The target is a STAS domain-containing protein from Bdellovibrio: MSVKVDHVILKDQNLARVSLAGLLENDEKALTELAIPAALDLHLHLEQLRGINSLGVRAFVNWSSKLKNPKIMIHDAPKAFVDQINMVDGFLPPQTRMRSFFVPYYSEATGEETQVQFTIGINFYLYEGQWKFSFPEVHDSRGNLMSVDIQPERYFRFLNKMK

The starting binder is a nanobody: QVQLVESGGGSVQAGGSLRLSCAASGYTASTYASGWFRQAPGKEREGVAALYPKAGKTYYADSVKGRFTVSLDNAKNTVYLQMNSLKPEDTALYYCAALLRSSGGSRTGIAKLYWGQGTQVTVSA

Backbone model:
């Protein structure tokens, strides 16, 4: 099932919003056919992106490497997307910044999993040139405190590419 | 439908006090973490205070400790931020947010912040 791509131009905000949903695979044409003016800031919304395979990585890089938009802002990147940023040099253009992304949490008591939104200035922020993090407390359906289900030194490494 | 409505902002001289309210609807405020955030012009939005009702814990940014108090009124489903000894550097747009699970207010497997529209606080010297 191909990725669903939607966009809207928000003239009042001088930006274009692009949303990706589903599985990103051999979908370069769907991305390149977007009529996004290069003068606008580009906001990429990824909450509904379920996955990205090796063909999807190639398609995304081919599209994103040609973007001339003055600022690119990523919203709600899932773990699958964050992993690609960490693994693939040049996955994102240099004018890209992260507004928010998901961090998986896990309950050892119940086995429940929750994707927790981390937001710039709240859960991650620059202090004296270094990224600092604030991990919210999240409880499972039974009231047990959940644990972060990633290695922070590895998962957050991508932020160093963004300043 | 989840909705958070801030009120109580305004202008005050340094040393004064304001109480902000965040009226919540579409969810039970005693179930989920809530917080107050602020954004001054040209700066990133930052956390001010957080309330974790299940744990019975509160947290404050170093810059506001001892001056600000976050609280919850269960009967009114409303989160408050009492701001005392205000300083000009407290001038900002203040937002309430709640960390909710799932779609339509709560869904198993996703937790994200739901935001109010903000209320302006201006502190003059």
């Amino acid at each position: 099932m191909s990725v669903k791509v939607d966009h809207v131009i928000l003239k009042d905000q001088n930006l274009a919003r692009v949303s990706l949903a589903g599985l990103l695979e051999n979908d370069e044409k769907a991305l390149t056919e977007l009529a996004i003016p290069a003068a606008l800031d580009l906001h990429l919304h990824l909450e509904q992106l379920r996955g990205i395979n090796s063909l999807g990585v190639r398609a995304f890089v081919n599209w994103s490497s040609k973007l001339k938009n003055p600022k690119i802002m990523i919203h709600d990147a899932p773990k699958a997307f964050v992993d690609q940023i960490n693994m693939v040099d040049g996955f994102l253009p240099p004018q890209t910044r992260m507004r928010s992304f998901f961090v998986p949490y896990y309950s050892e008591a119940t086995g429940e999993e929750t994707q927790v939104q981390f937001t710039i200035g709240i859960n991650f922020y620059l202090y004296e040139g270094q990224w600092k993090f604030s991990f919210p407390e999240v409880h499972d359906s039974r009231g047990n405190l959940m644990s972060v289900d990633i290695q922070p030194e590895r998962y957050f490494r991508f932020l160093n590419k963004m300043k | 439908q989840v909705q958070l409505v801030e009120s109580g902002g305004g202008s005050v001289q340094a040393g004064g006090s304001l109480r902000l309210s965040c009226a919540a609807s579409g969810y039970t405020a005693s179930t989920y973490a809530s917080g107050w955030f602020r954004q001054a012009p040209g700066k990133e939005r930052e956390g001010v205070a957080a309330l974790y009702p299940k744990a019975g814990k509160t947290y404050y940014a170093d810059s506001v400790k001892g001056r600000f108090t976050v609280s919850l009124d269960n009967a009114k489903n409303t989160v408050y931020l009492q701001m005392n000894s205000l300083k000009p550097e407290d001038t900002a747009l203040y937002y309430c947010a709640a960390l909710l699970r799932s779609s339509g207010g709560s869904r198993t497997g996703i937790a994200k912040l739901y935001w109010g529209q903000g209320t302006q606080v201006t502190v003059s010297a």

The site is a stretch of target strand, around Q115 to Q117, and the neighboring loops that carry I122, P136 and E137. At the start, the binder's CDR3 pairs with the strand backbone to backbone, its CDR2 meets target E137, and its framework residues F37 and W115 rest against target I122. Residues are numbered sequentially along each chain, not by an antibody scheme. All structures and binding effects here are computed, and none is measured. Each trial makes substitutions in the working design, the best binder so far, and is compared with it.

In the first trial, do K57N in CDR2 and K112H in CDR3 loosen the predicted hold on the target? Yes, greatly. Binder K57 forms a salt bridge with target E137, and binder K112 forms one with target E47. Both vanish and the pose shifts. Removing positive charge opposite acidic residues probably costs binding, though the share of each substitution is unknown.

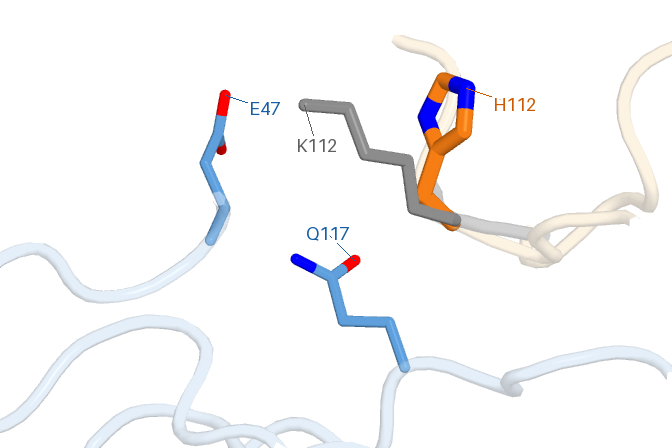
K112H is shown with target E47 and Q117, with the old side chain gray, the new one orange and target residues blue. Throughout, dashed lines are the polar contacts of just the one model drawn; a bond that most other predictions lack is treated as absent in the text.

Does L113Y in CDR3 reduce predicted binding? No, it increases it. Tyrosine keeps the leucine's backbone hydrogen bond to target Q117, packs against target Q117 and N123, and hydrogen-bonds to N123. A ring with a polar tip seems to suit these amide side chains. L113Y enters the working design.

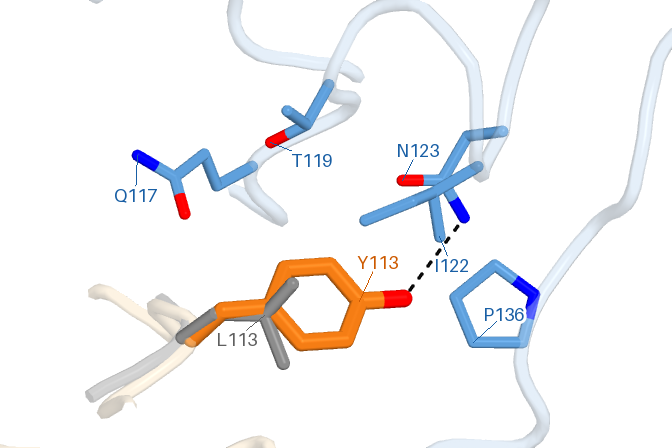
L113Y is shown with target Q117, T119, I122, N123 and P136.

How does predicted affinity change with Y52Q and K57R in CDR2, plus Y113G? It falls sharply, and no reliable pose emerges. The binder gives up Y52, which lies against target P136 and E137, and Y113, which lies against target Q117 and N123. Losing both rings may outweigh keeping a positive charge at 57, but there are no new contacts to confirm this.

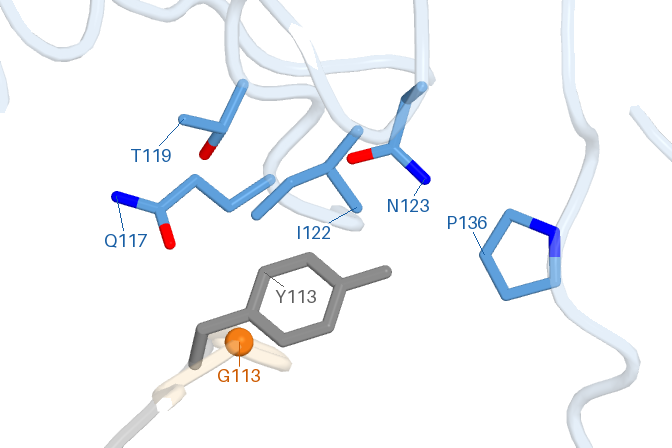
Y113G is shown with target Q117, T119, I122 and N123.

Do Y52W and K112N weaken the modelled hold? Yes, by a wide margin. Tryptophan still touches target P136 but trades E137 for S134. The short, neutral asparagine loses the salt bridge to target E47 and only grazes F102 and Q117. Either substitution could be responsible.

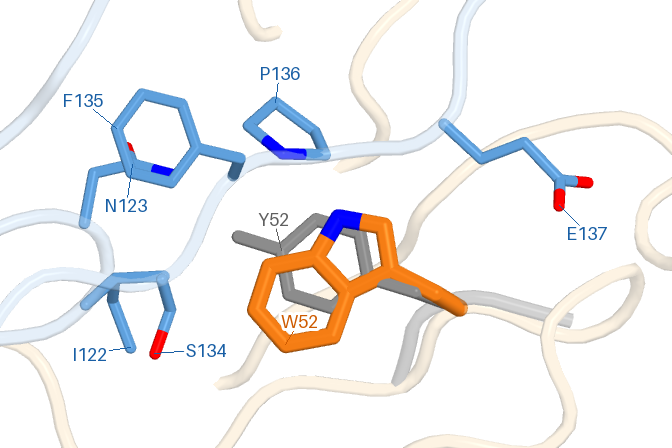
Y52W is shown near target S134, P136 and E137, with the old binder laid onto the new pose.

Does Y113P reduce predicted binding? Yes, severely. The backbone hydrogen bond to target Q117 disappears, as do the contacts with target N123. Proline has no backbone NH to donate and restricts the chain's shape, so it is probably ill suited to pairing with a strand.

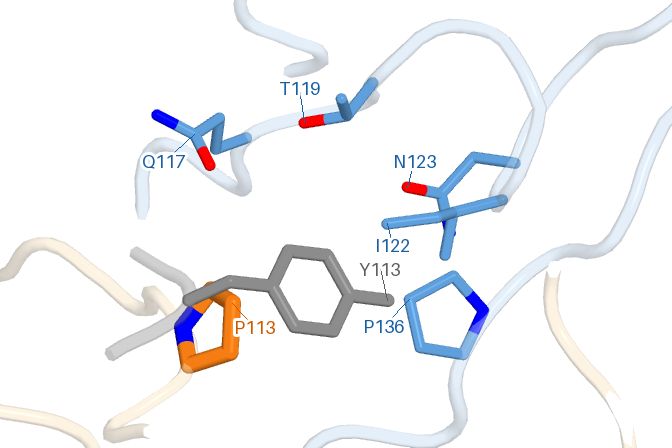
Y113P is shown with target Q117, T119, I122 and N123.

What happens to predicted affinity with A55Q in CDR2 and A111I and Y113L in CDR3? It rises. Binder Q55 hydrogen-bonds to the backbone of target F135. Binder I111 keeps its backbone bonds to target Q115 and Q117 and packs against T114, V116 and V138, where alanine reaches only V116. The restored leucine lies against target T119 and I122.

The pose also shifts. Binder K57 loses its salt bridge, binder Y32 settles on target P136 to V138, and binder Y52 now hydrogen-bonds to target I122, N123 and S134. Better filling of a largely nonpolar patch may help, but no substitution is tested alone here. All three are carried forward.

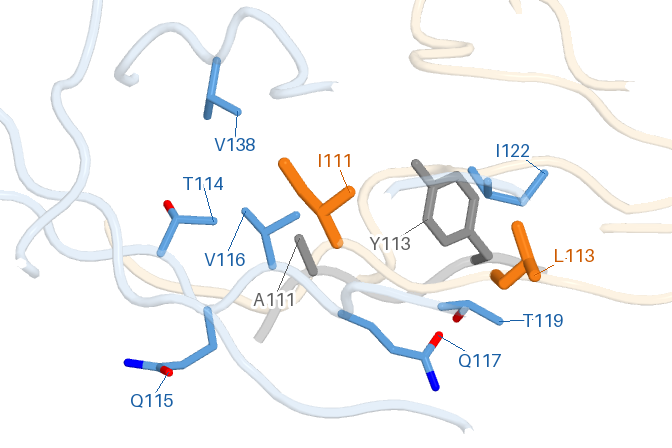
A111I and Y113L are shown with target T114, V116, Q117, T119, I122 and V138.

Is the predicted hold reduced by Y52N with the CDR3 substitutions R107A and I110R? Yes, it is. Binder R110 gains a salt bridge to target E47, and position 107 makes little contact before or after. Binder N52, however, keeps only a hydrogen bond to target S134. The lost ring packing on target I122 and P136 is a plausible cause.

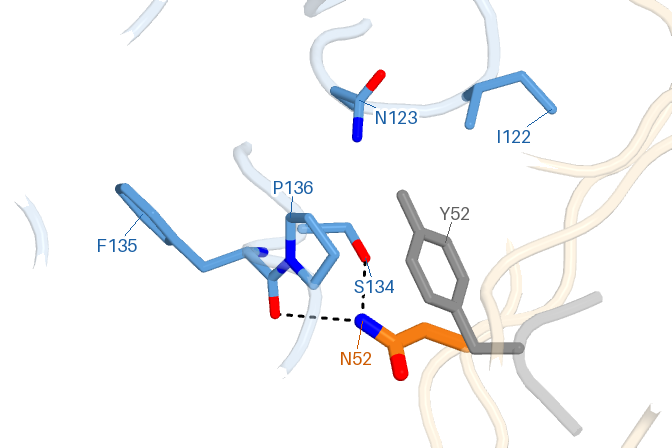
Y52N is shown with target I122, N123, S134 and P136.

Does T31D in CDR1 reduce predicted binding? No, binding stays about the same, and the working design is unchanged. Neither side chain touches the target consistently. Neighboring Y32 loses its packing on target P136 to V138, which suggests that this packing contributes little.

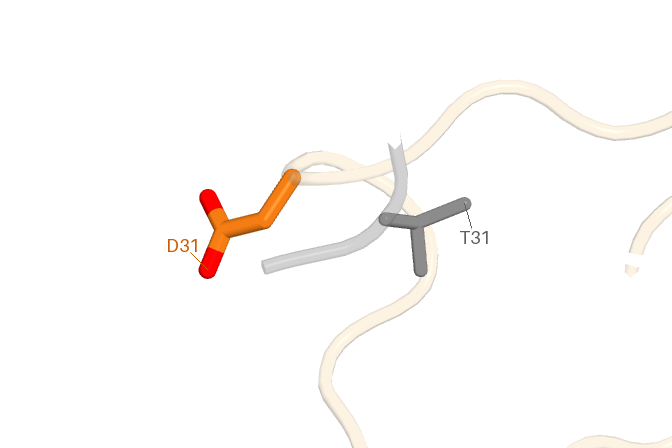
T31D is shown with the old binder laid onto the new pose and no target residue close enough to draw.

How does predicted affinity respond to Y59W in CDR2 together with L113I? It drops steeply, with no dependable pose. In the working design, binder Y59 rests on target Y125, and binder L113 on target T119 and I122. A bulkier ring or a branch nearer the backbone might spoil those fits, but the two cannot be separated.

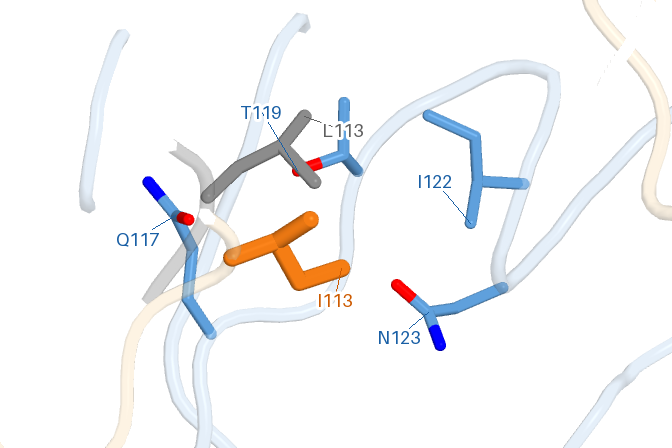
L113I is shown with target Q117, T119 and I122.

Do A33G and S34R in CDR1 loosen the modelled hold? Yes, considerably. The original small residues just brush target I122, and neither replacement makes a lasting contact. Binder Y52 loses its hydrogen bonds to target N123 and S134 and its packing on P136. The harm may be indirect, through a more flexible or more crowded loop.

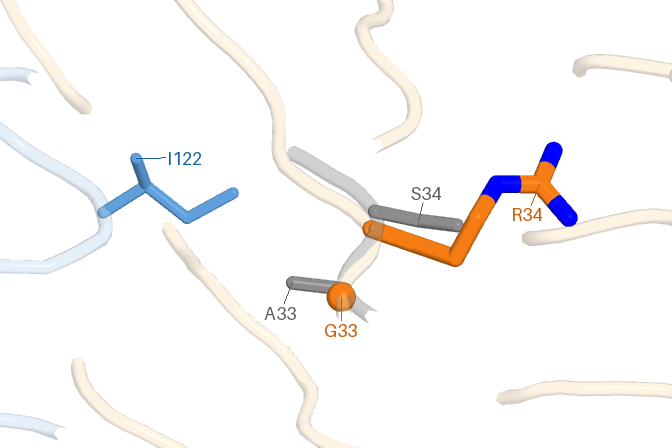
A33G and S34R are shown with target I122.

Do A50Y and K54R in CDR2, with I110T, reduce predicted binding? Yes, heavily. Binder Y50 touches target I122 as the alanine does, R54 packs on target H139, and T110 on target F102. Binder Y32 loses its contacts, but that is tolerated with T31D, so the contacts do not explain the fall.

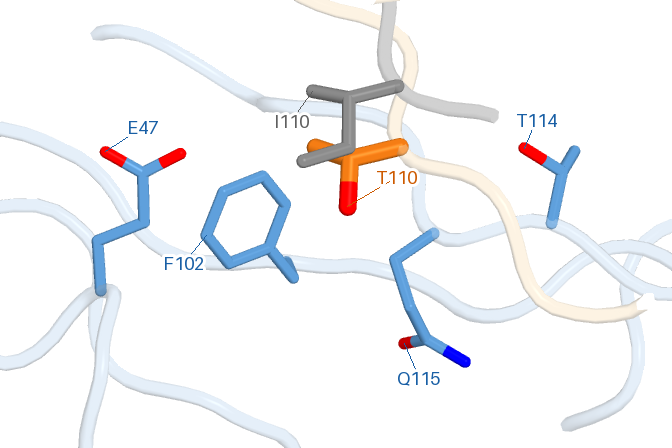
I110T is shown with target E47, F102, T114 and Q115.

What does Y52T alone do to predicted affinity? It lowers it. Tyrosine packs against target I122, S134 and P136 and hydrogen-bonds to N123 and to the backbone at I122 and S134. Threonine only skims S134. It has a hydroxyl too, but apparently lacks the reach and flat surface needed to span these loops.

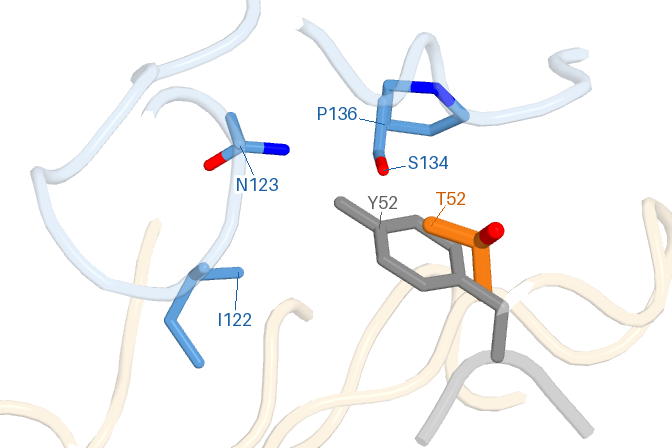
Y52T is shown with target I122, N123, S134 and P136.

Is the predicted hold weakened by G35V in CDR1, Y52D and I111Y? Yes, drastically, and no pose can be trusted. Valine adds bulk near target I122, aspartate replaces the well-connected binder Y52, and tyrosine may be too large for the patch at target V116 and V138. Any of them could contribute.

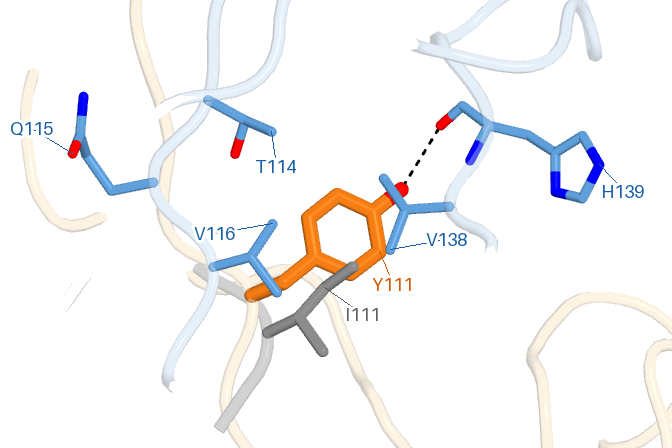
I111Y is shown with target T114, Q115, V116 and V138.

Do A33L, Y52F and the CDR3 substitution L99R reduce predicted binding? Yes, markedly, and the pose shifts. Binder L33 and F52 make no stable contact, and R99 only grazes target P136, on which the leucine packs. Phenylalanine lacks tyrosine's hydrogen-bonding hydroxyl, but the accompanying substitutions prevent blaming that alone.

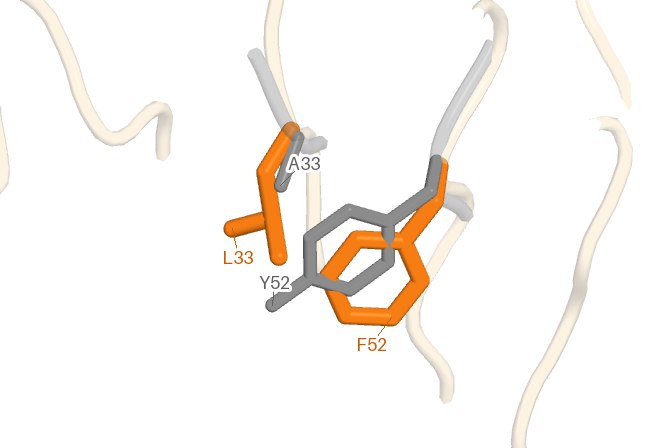
Y52F and A33L are shown with the old binder laid onto the new pose and no target residue close enough to draw.

How does predicted affinity change with Y32H and A33P in CDR1? It rises. Histidine gives up the tyrosine's packing on target P136 to V138, while proline lightly touches target I122 and P136. These contacts do not account for the gain, though proline might stiffen the loop in a useful shape. Both substitutions join the working design.

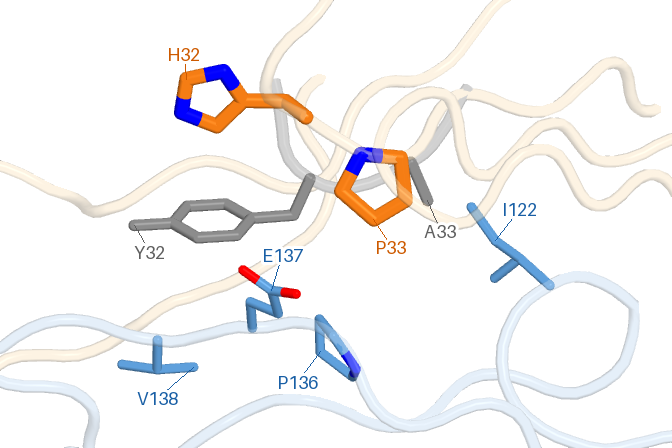
Y32H and A33P are shown with target I122, P136, E137 and V138.

Does R107K loosen the predicted hold? No, the hold is essentially unaffected. Arginine hydrogen-bonds to the backbone of target G111 and E113. Lysine makes neither bond, and binder G109 also lets go of target E113, so this end of the pairing seems dispensable. The working design keeps R107.

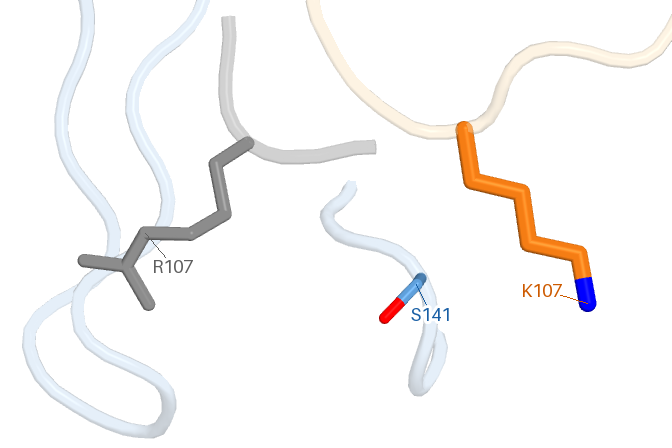
R107K is shown with target S141, with the old binder laid onto the new pose.

Does S34T reduce predicted binding? No, binding holds roughly level. Both small side chains only brush target I122, so the extra methyl group appears to make little difference. The working design keeps S34.

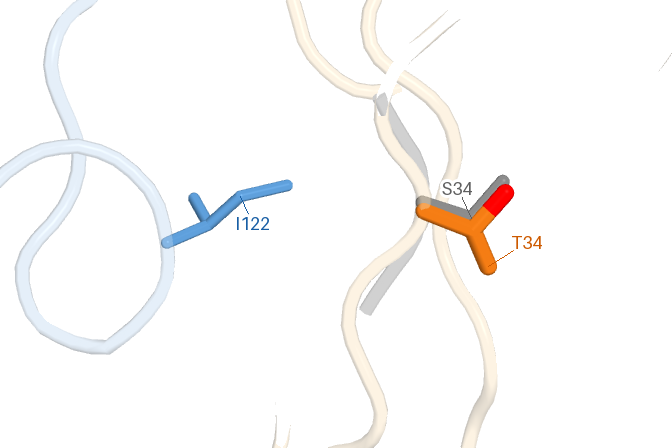
S34T is shown with target I122.

What happens to predicted affinity with I111T? It falls sharply. Threonine keeps the backbone bonds to target Q115 and Q117, still touches V116 and adds a hydrogen bond to T114, but it loses V138. The pose shifts, and binder F37 and A50 lose their packing on target G121 and I122, respectively. The new polar bond apparently cannot replace isoleucine's nonpolar bulk.

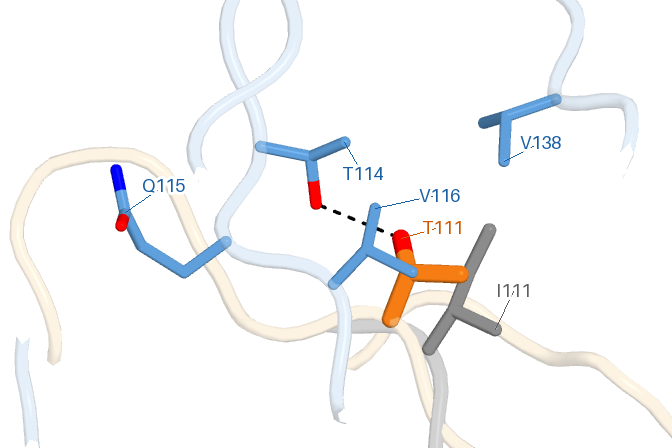
I111T is shown with target T114, Q115, V116 and V138.

The best design overall differs from the start by Y32H, A33P, A55Q and A111I. Its modelled interface is confident, and it is predicted to bind far better than the starting binder.

Its sequence is: QVQLVESGGGSVQAGGSLRLSCAASGYTASTHPSGWFRQAPGKEREGVAALYPKQGKTYYADSVKGRFTVSLDNAKNTVYLQMNSLKPEDTALYYCAALLRSSGGSRTGIIKLYWGQGTQVTVSA

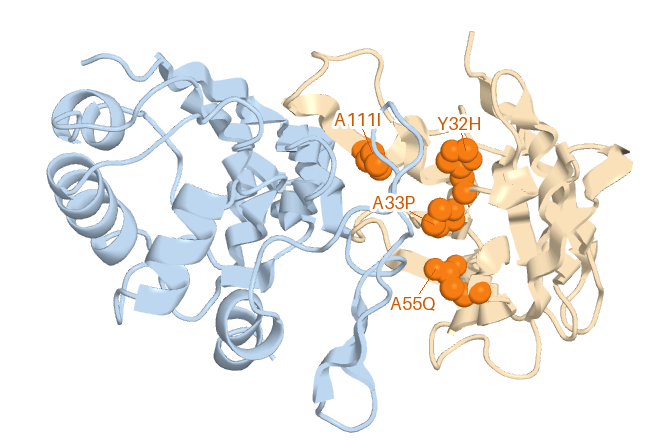
The whole final complex is shown with the target pale blue, the binder pale orange and the side chains that differ from the start as orange spheres.

Against this target, the predictions favor a CDR3 that pairs its backbone with target Q115 and Q117. Binder position 111 does best with isoleucine, a nonpolar side chain that reaches target V116 and V138. Position 113 needs its backbone hydrogen bond and a substantial side chain, either leucine against target T119 and I122 or, in the earlier pose, tyrosine against N123. Position 52 favors tyrosine, whose ring and hydroxyl bridge target I122, N123, S134 and P136.

On weaker evidence, from substitutions made in groups, the predictions favor binder K112 opposite target E47, Q55 beside the backbone of target F135, and H32 with P33. Binder positions 31, 34 and 107 tolerate T31D, S34T and R107K. The choices to avoid are proline at 113, threonine at 111 and small side chains at 52, and added bulk near target I122 at binder positions 34, 35 or 50 is suspect.